A binder for this site on AmmeMemoRadiSam system protein A, from Glycomycetaceae, has a chemical problem to solve: nonpolar side chains lie among charged ones, and covering the first risks cutting the second off from water. The binder here is a nanobody. All structures and outcomes are computed, so each verdict on binding is a prediction, not a measurement.

Target sequence: MEPNLGPVLTALARSAVATSFGPRPPGAAELLADTPPALAEKAATFVTLEREHALRGCIGTLVALRPLGVDVVRNARLAARDPRLPPVEADEVPGLTVKVAVLTPAEPLAAQDFPALLDALRPGADGLTLKDGDGRRATFLPSVWAAQPDPERFVAALLRKGGWPRRSWAGDLRSAPWPKGLRAERYGTVEYVSAP

Starting nanobody: QVQLQESGGGLVQPGGSLRLSCAASGFLEFTLYSSWVRQAPGEGREWVSRINVKSGSTYYADSVKGRFTIARDNVKNTLYLLMDSLKSDDTAVYYCARLDAFMSYFNLELYWGQGTQVTVSS

The two are predicted to dock like this:
């Protein structure tokens, strides 16, 4: 991922939102005209919109299903109309802080108990996905480390979020039973920010 | 786990006042916003008001500005909506909603109460 793509991605996200208020918004192909070829590579992204430090929307993709640029346009428009929040208005767009996070490919973490998992994690750097064969799945992006820098509390909170039994996360994690079938993957993010 | 229960609805004449309450139970550590959302018969949902739990910053729909006040009692974990100068257009089911950000904005979860009916009629 080229580090100088940030201005391109954040401007694309802002443009995707700004053009979405009419009856026939331009499609992704039109918005992506004249963008670098790197935007054609498949990637997963999250778009976060804030105004005056308040969340206006956050929508993203965890699996790289579509080209980077297409994913950004899609997620930006969905974030502006995040159904969990009042929608963004057209006149707000110049005042938004636009954040685009691009996920790196997930890699398996080879861990069969919590001491091994905790030793393998890189606090401040790793996004972590936990999943099992019974449909439980949860993830924290790397930015969560700012709110929870302690690896034991980070993993415990993720297990709680994913619905794993309390015995796995409520006590001393290093001695907790490893849930049956638990698998861990790590990934990174590169986040780009455009202030208003 | 998270449960939200509204109360305080009822029948009121135009120009009257009501106070809605929303009692919250369950795990509350990650609450980002507490909100009131209403739905009139045959209409979609309308965001009435929202409060940021940490900062206290508020949002009001234009239709209720100056008439409605949102407040939160952090000790009782209770959300309030003080409704003054009620109009027939305010007739709706009012829902309490809670948006939790479980450690980041990538982990947003929206919880809903069961609703309380407000009817403004002479």
């Amino acid at each position: 991922m080229e580090p100088n793509l940030g201005p391109v991605l954040t401007a694309l996200a802002r443009s995707a939102v700004a053009t979405s208020f009419g009856p026939r918004p331009p499609g992704a192909a039109e918005l992506l005209a004249d963008t670098p070829p790197a935007l054609a590579e498949k990637a997963a992204t999250f778009v976060t919109l804030e105004r005056e430090h308040a969340l206006r929307g956050c929508i993203g993709t965890l699996v790289a299903l579509r080209p980077l640029g297409v994913d950004v346009v899609r997620n930006a428009r969905l974030a502006a109309r995040d159904p969990r929040l009042p929608p963004v208005e057209a006149d707000e767009v110049p005042g938004l802080t636009v954040k685009v996070a691009v996920l790196t490919p997930a890699e398996p973490l080879a861990a069969q108990d919590f001491p091994a998992l905790l030793d393998a994690l890189r606090p401040g750097a790793d996004g972590l996905t936990l999943k099992d064969g019974d449909g439980r799945r949860a993830t924290f992006l790397p930015s969560v480390w700012a709110a929870q820098p302690d690896p034991e509390r980070f993993v415990a909170a993720l297990l709680r979020k994913g619905g794993w039994p309390r015995r796995s996360w409520a006590g001393d994690l290093r001695s907790a039973p490893w849930p049956k079938g638990l698998r861990a993957e790590r990934y990174g993010t590169v986040e780009y920010v455009s202030a208003p | 786990q998270v449960q939200l229960q509204e109360s305080g609805g009822g029948l009121v004449q135009p120009g009257g006042s009501l106070r809605l309450s929303c009692a919250a139970s369950g795990f509350l550590e990650f609450t980002l916003y507490s909100s009131w959302v209403r739905q009139a018969p045959g209409e979609g949902r309308e965001w009435v008001s929202r409060i940021n739990v940490k900062s206290g910053s508020t949002y009001y729909a234009d239709s209720v500005k100056g008439r409605f006040t949102i407040a939160r009692d952090n000790v009782k974990n209770t959300l309030y909506l003080l409704m003054d100068s009620l109009k027939s257009d305010d007739t709706a089911v009012y829902y309490c909603a809670r948006l939790d950000a479980f450690m980041s904005y990538f982990n947003l979860e929206l919880y809903w109460g069961q609703g309380t009916q407000v009817t403004v009629s002479s």

Numbering runs sequentially along each chain, not by an antibody scheme. Each step modifies the parent sequence, the best design so far, and is compared with it.

## Step 1

Q: What does M103F/F106P in CDR3 do?

A: It is predicted to impair binding. In the parent sequence, M103 rests against target F140, V144, A147 and Q148, and F106 against target F46, C58 and L141. The variant cannot be placed reliably; proline may distort the loop.

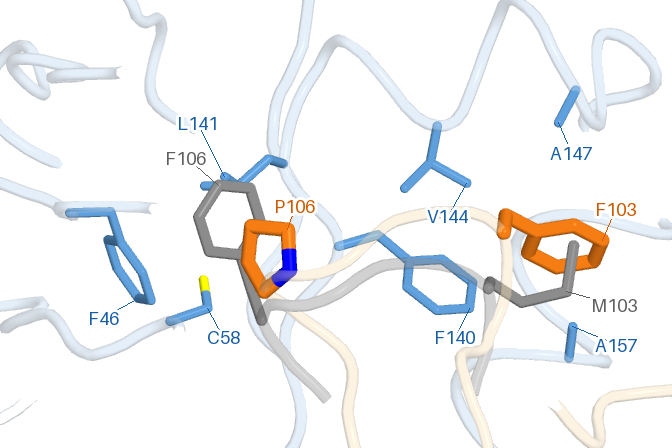
M103F/F106P, with old side chains gray, new ones orange, and target residues including F46, F140 and V144 blue. Only one of the repeated predictions is pictured each time, with dashes for its possible hydrogen bonds; the description keeps to bonds found in a majority of the models.

## Step 2

Q: How does L99Y/F102D in CDR3 fare?

A: It is inferior by the score. L99 originally meets target R84 and L85, while F102 covers target F140, A157, R160 and K161. No dependable pose emerges, perhaps because of added bulk at 99 or charge at 102.

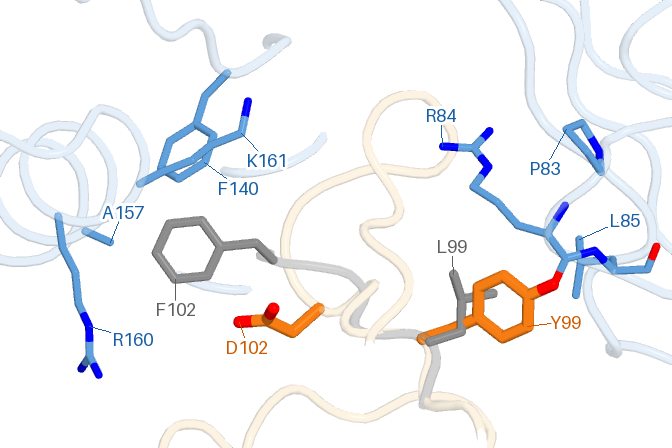
L99Y/F102D laid onto the earlier pose, with target R84, L85, F140 and K161.

## Step 3

Q: What about S34M/M103F, in CDR1 and CDR3?

A: This pair is computed to be favorable and is carried forward. Position 34 makes no lasting target contact before or after. F103 keeps methionine's partners and adds target A157, suggesting that a ring fills this largely nonpolar patch better, though M34 could contribute indirectly.

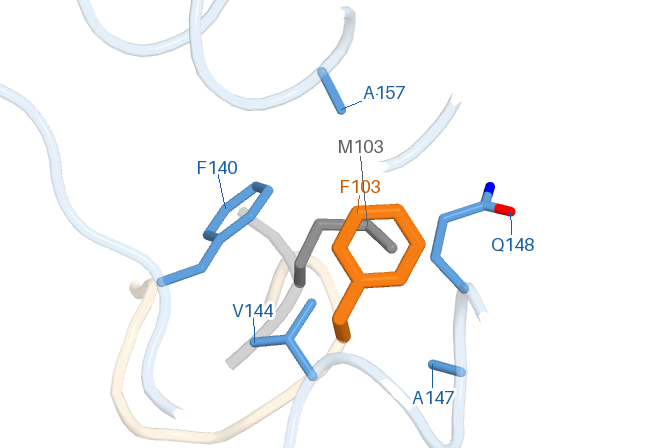
M103F with target F140, V144, A147, Q148 and A157.

## Step 4

Q: What follows from F106Y/L110Q in CDR3?

A: The variant is more likely to bind, by the model, and becomes the parent sequence. Y106 retains phenylalanine's contacts, reaches target A101 and hydrogen-bonds to target E191. Q110, like leucine, lies against target R84. The added hydroxyl plausibly helps, but neither replacement is tested alone.

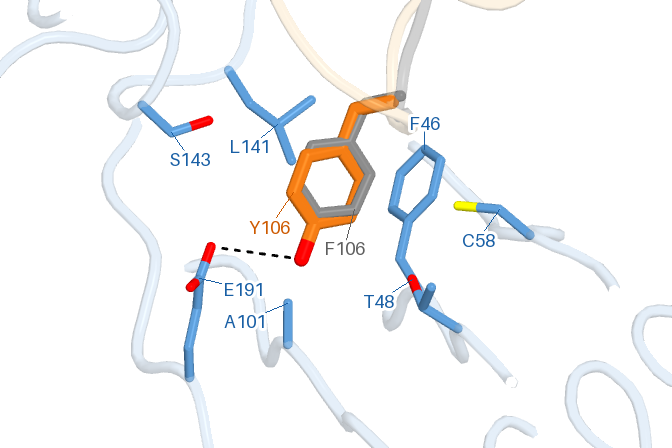
F106Y with target F46, C58, A101, L141 and E191.

## Step 5

Q: How does F102D/N107Y in CDR3 compare?

A: It is far inferior by the score. In a different pose, D102 trades packing against target F140 and A157 for a salt bridge with K161. Y107 loses asparagine's hydrogen bond to that lysine and only grazes target R74. The charge pair apparently cannot repay these losses.

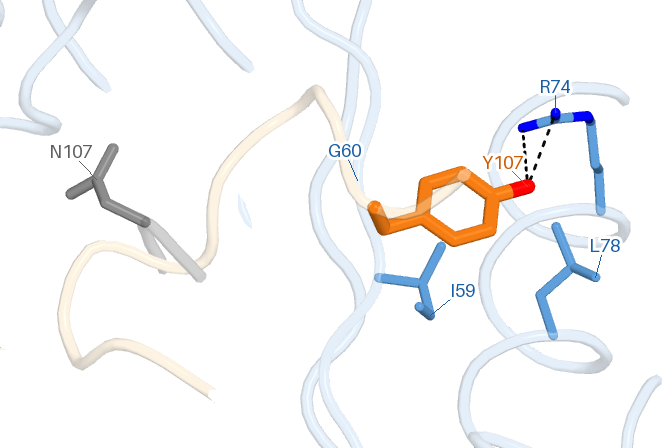
N107Y with target I59, R74 and L78, the old binder laid onto the new pose.

## Step 6

Q: What is the effect of Y33L/Y105Q, in CDR1 and CDR3?

A: It is predicted to impair binding severely. Y33 hydrogen-bonds to the backbone of target L55 and touches L85, while Y105 lies across target E50, L55 and C58. Leucine cannot make that side-chain bond, and glutamine lacks a broad ring, which may explain why no reliable pose remains.

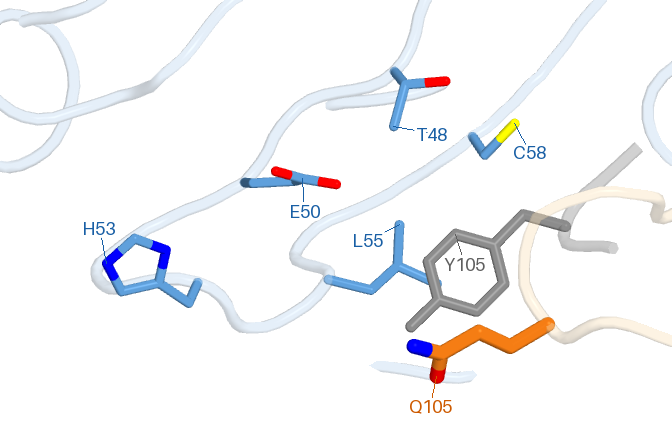
Y105Q with target T48, E50, H53, L55 and C58.

## Step 7

Q: Where does F103Y/Y106S in CDR3 rank?

A: It is computed to be unfavorable. The nanobody sits differently: Y103 leaves the target's F140 patch for C58, and S106 merely brushes target R84, losing tyrosine's packing and hydrogen bond. A hydroxyl at 103 may be costly to bury.

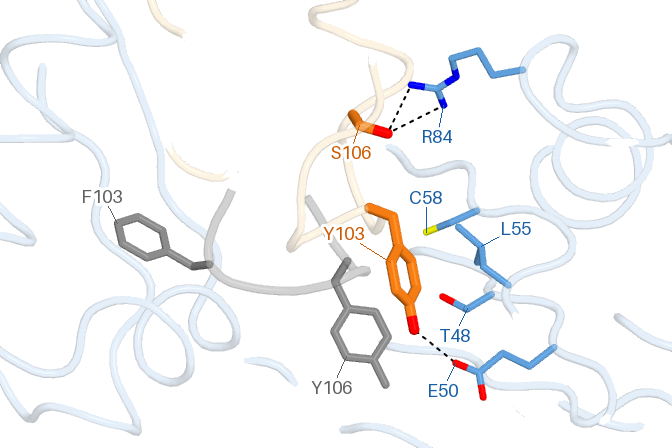
F103Y/Y106S with target L55, C58 and R84, the old binder laid onto the new pose.

## Step 8

Q: What happens with R50L/Y106N, in CDR2 and CDR3?

A: It is about level by the score, so the parent sequence stays. Binder R50 sits near target R56, a like charge; L50 instead contacts target L85 in a different pose. N106 holds no steady contact. Relief of repulsion may offset the loss of tyrosine's interactions.

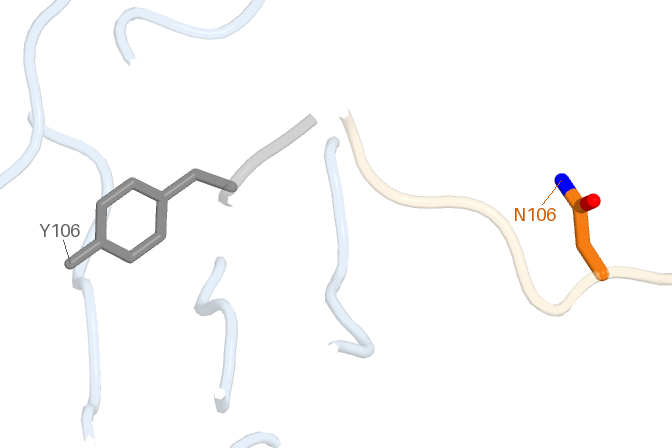
Y106N, the old binder laid onto the new pose, with no target residue close enough to draw.

## Step 9

Q: And R50M/Y106T at the same positions?

A: This pair is predicted to improve binding and is kept. Uncharged, flexible M50 lies along target R84, L85 and P86. T106 gives up the bond to target E191 but still touches F46 and L141, and hydrogen-bonds to S143, as binder S104 now does. Both charge removal and the new bonds may contribute.

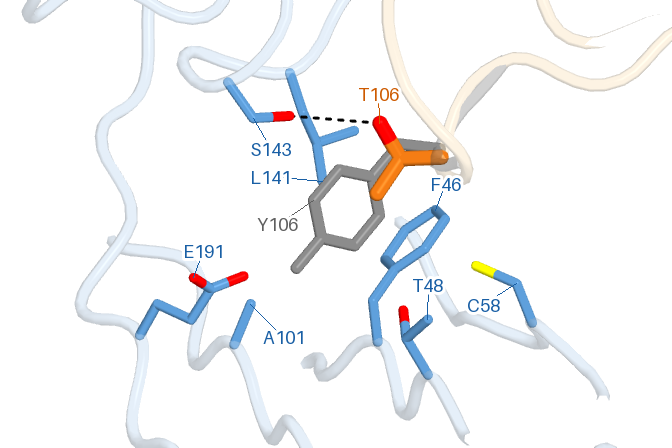
Y106T with target F46, L141, S143 and E191.

## Step 10

Q: What does N52S/L108V, in CDR2 and CDR3, do?

A: The variant is much less likely to bind, by the model. S52 loses a faint contact with target A54. L108 sits against target L55 and R84, which the shorter valine scarcely reaches. Lost reach at 108 seems the likelier cause, though it is not isolated.

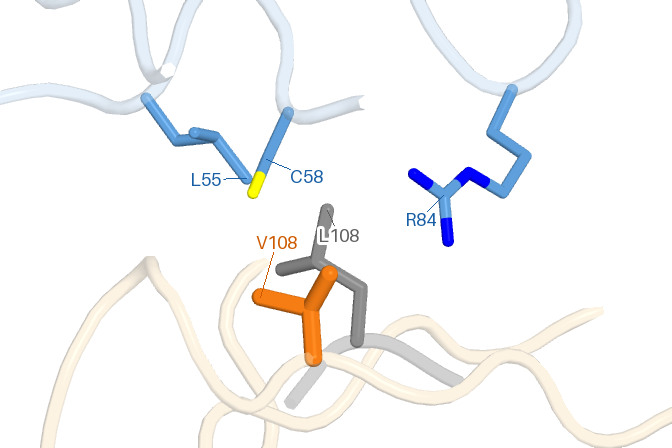
L108V with target L55, C58 and R84.

## Step 11

Q: How does F103Y/T106S in CDR3 fare?

A: It is inferior by the score. The pose changes, leaving Y103 out of phenylalanine's patch and just skimming target F46 and C58. S106 loses threonine's contacts, including the bond to target S143. Both replacements add polarity where nonpolar packing seems useful.

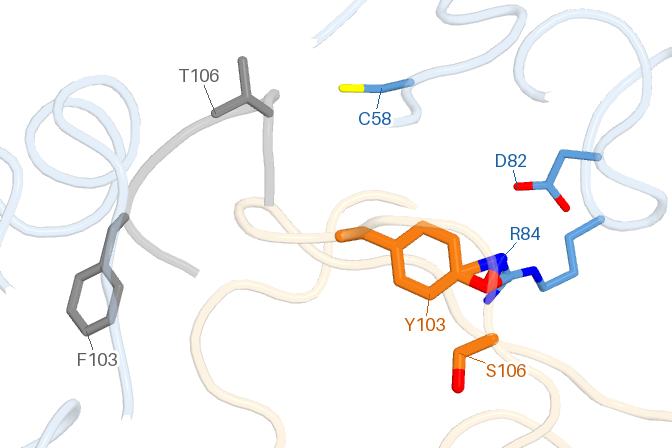
F103Y/T106S with target C58, D82 and R84, the old binder laid onto the new pose.

## Step 12

Q: What comes of F103P/Q110T in CDR3?

A: It is computed to be unfavorable. P103 loses the patch around target F140, and T110 loses target R84. As the pose shifts, binder F27 gains target A157, R160 and K161, apparently too little to compensate.

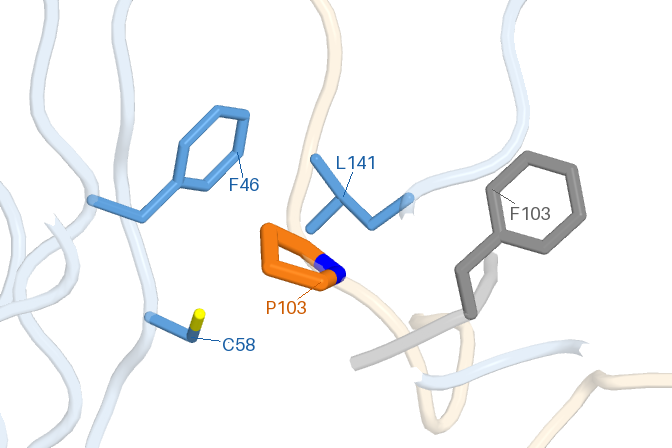
F103P with target F46, C58 and L141, the old binder laid onto the new pose.

## Step 13

Q: What about M50R/A101G, in CDR2 and CDR3?

A: It is predicted to impair binding greatly. The nanobody is repositioned, and R50 loses methionine's packing on target R84, L85 and P86. Binder position 101 has no steady contact either way. Target arginines may repel R50, and glycine may loosen the loop.

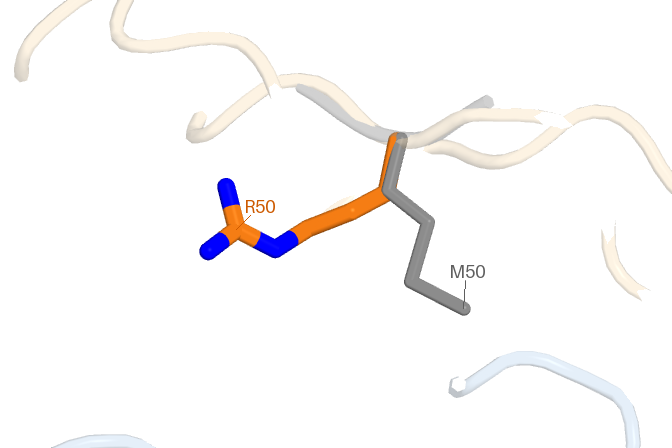
M50R, the old binder laid onto the new pose, with no target residue close enough to draw.

## Step 14

Q: How does M50R/T106S compare?

A: It is computed to be strongly unfavorable. In another pose, R50 retains only target L85, while S106 exchanges target F46, L141 and S143 for a glancing touch on R84. This again suggests that arginine suits position 50 poorly, although serine may share the blame.

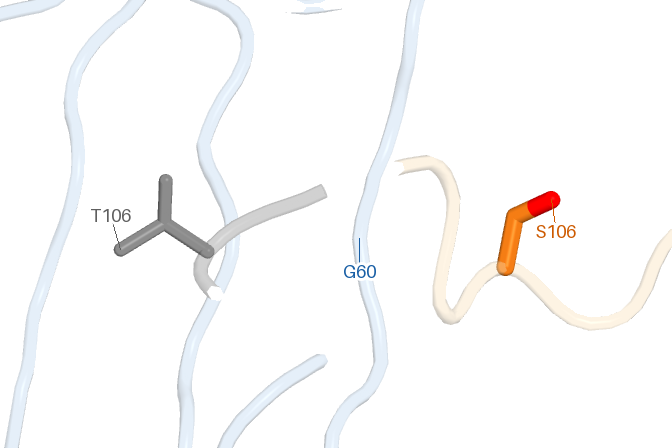
T106S with target G60, the old binder laid onto the new pose.

## Step 15

Q: What is the effect of L108G/Q110L in CDR3?

A: The variant is less likely to bind, by the model. Lacking a side chain, G108 loses target L55 and R84, and the pose changes, though L110 still meets R84. The contacts do not explain why this pair costs less than the one containing V108.

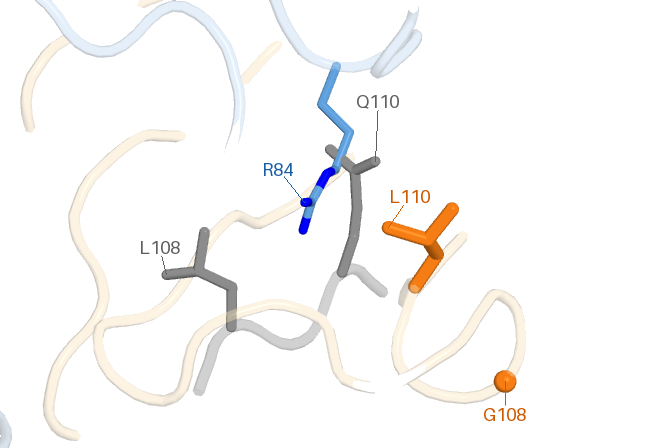
L108G/Q110L with target R84, the old binder laid onto the new pose.

## What this target wants

The best design comes from step 9 and carries S34M/R50M/M103F/F106T/L110Q. It is far superior to the start by the score, and its interface is predicted with moderate confidence.

Final sequence: QVQLQESGGGLVQPGGSLRLSCAASGFLEFTLYMSWVRQAPGEGREWVSMINVKSGSTYYADSVKGRFTIARDNVKNTLYLLMDSLKSDDTAVYYCARLDAFFSYTNLEQYWGQGTQVTVSS

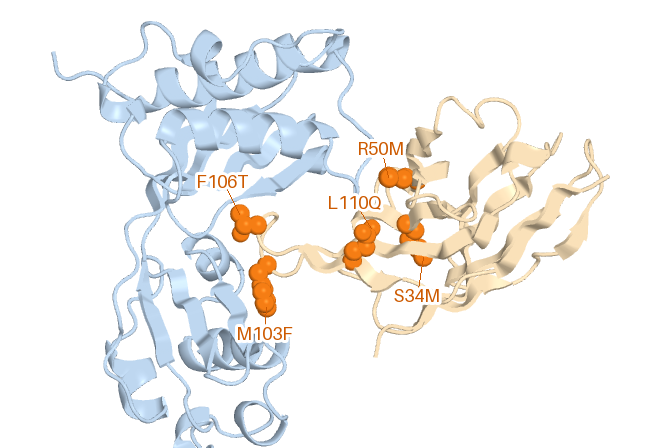
The final complex, with the target pale blue, the binder pale orange, and side chains that differ from the start as orange spheres.

The predictions favor an interface carried mainly by CDR3: phenylalanine at 103 for the patch around target F140 and V144, leucine at 108 spanning target L55 and R84, and asparagine at 107 bonding to target K161. At 106 they favor packing combined with a hydrogen bond, as threonine or tyrosine provides. The best design also keeps tyrosines at 33 and 105 beside target L55, glutamine at 110 against target R84, and uncharged methionine at 50 along target R84 to P86.

The predictions argue against arginine at 50, aspartate at 102, tyrosine at 103, serine at 106, proline at 103 or 106, and shorter side chains at 108. Because the replacements all come in pairs, each single-position preference remains an inference.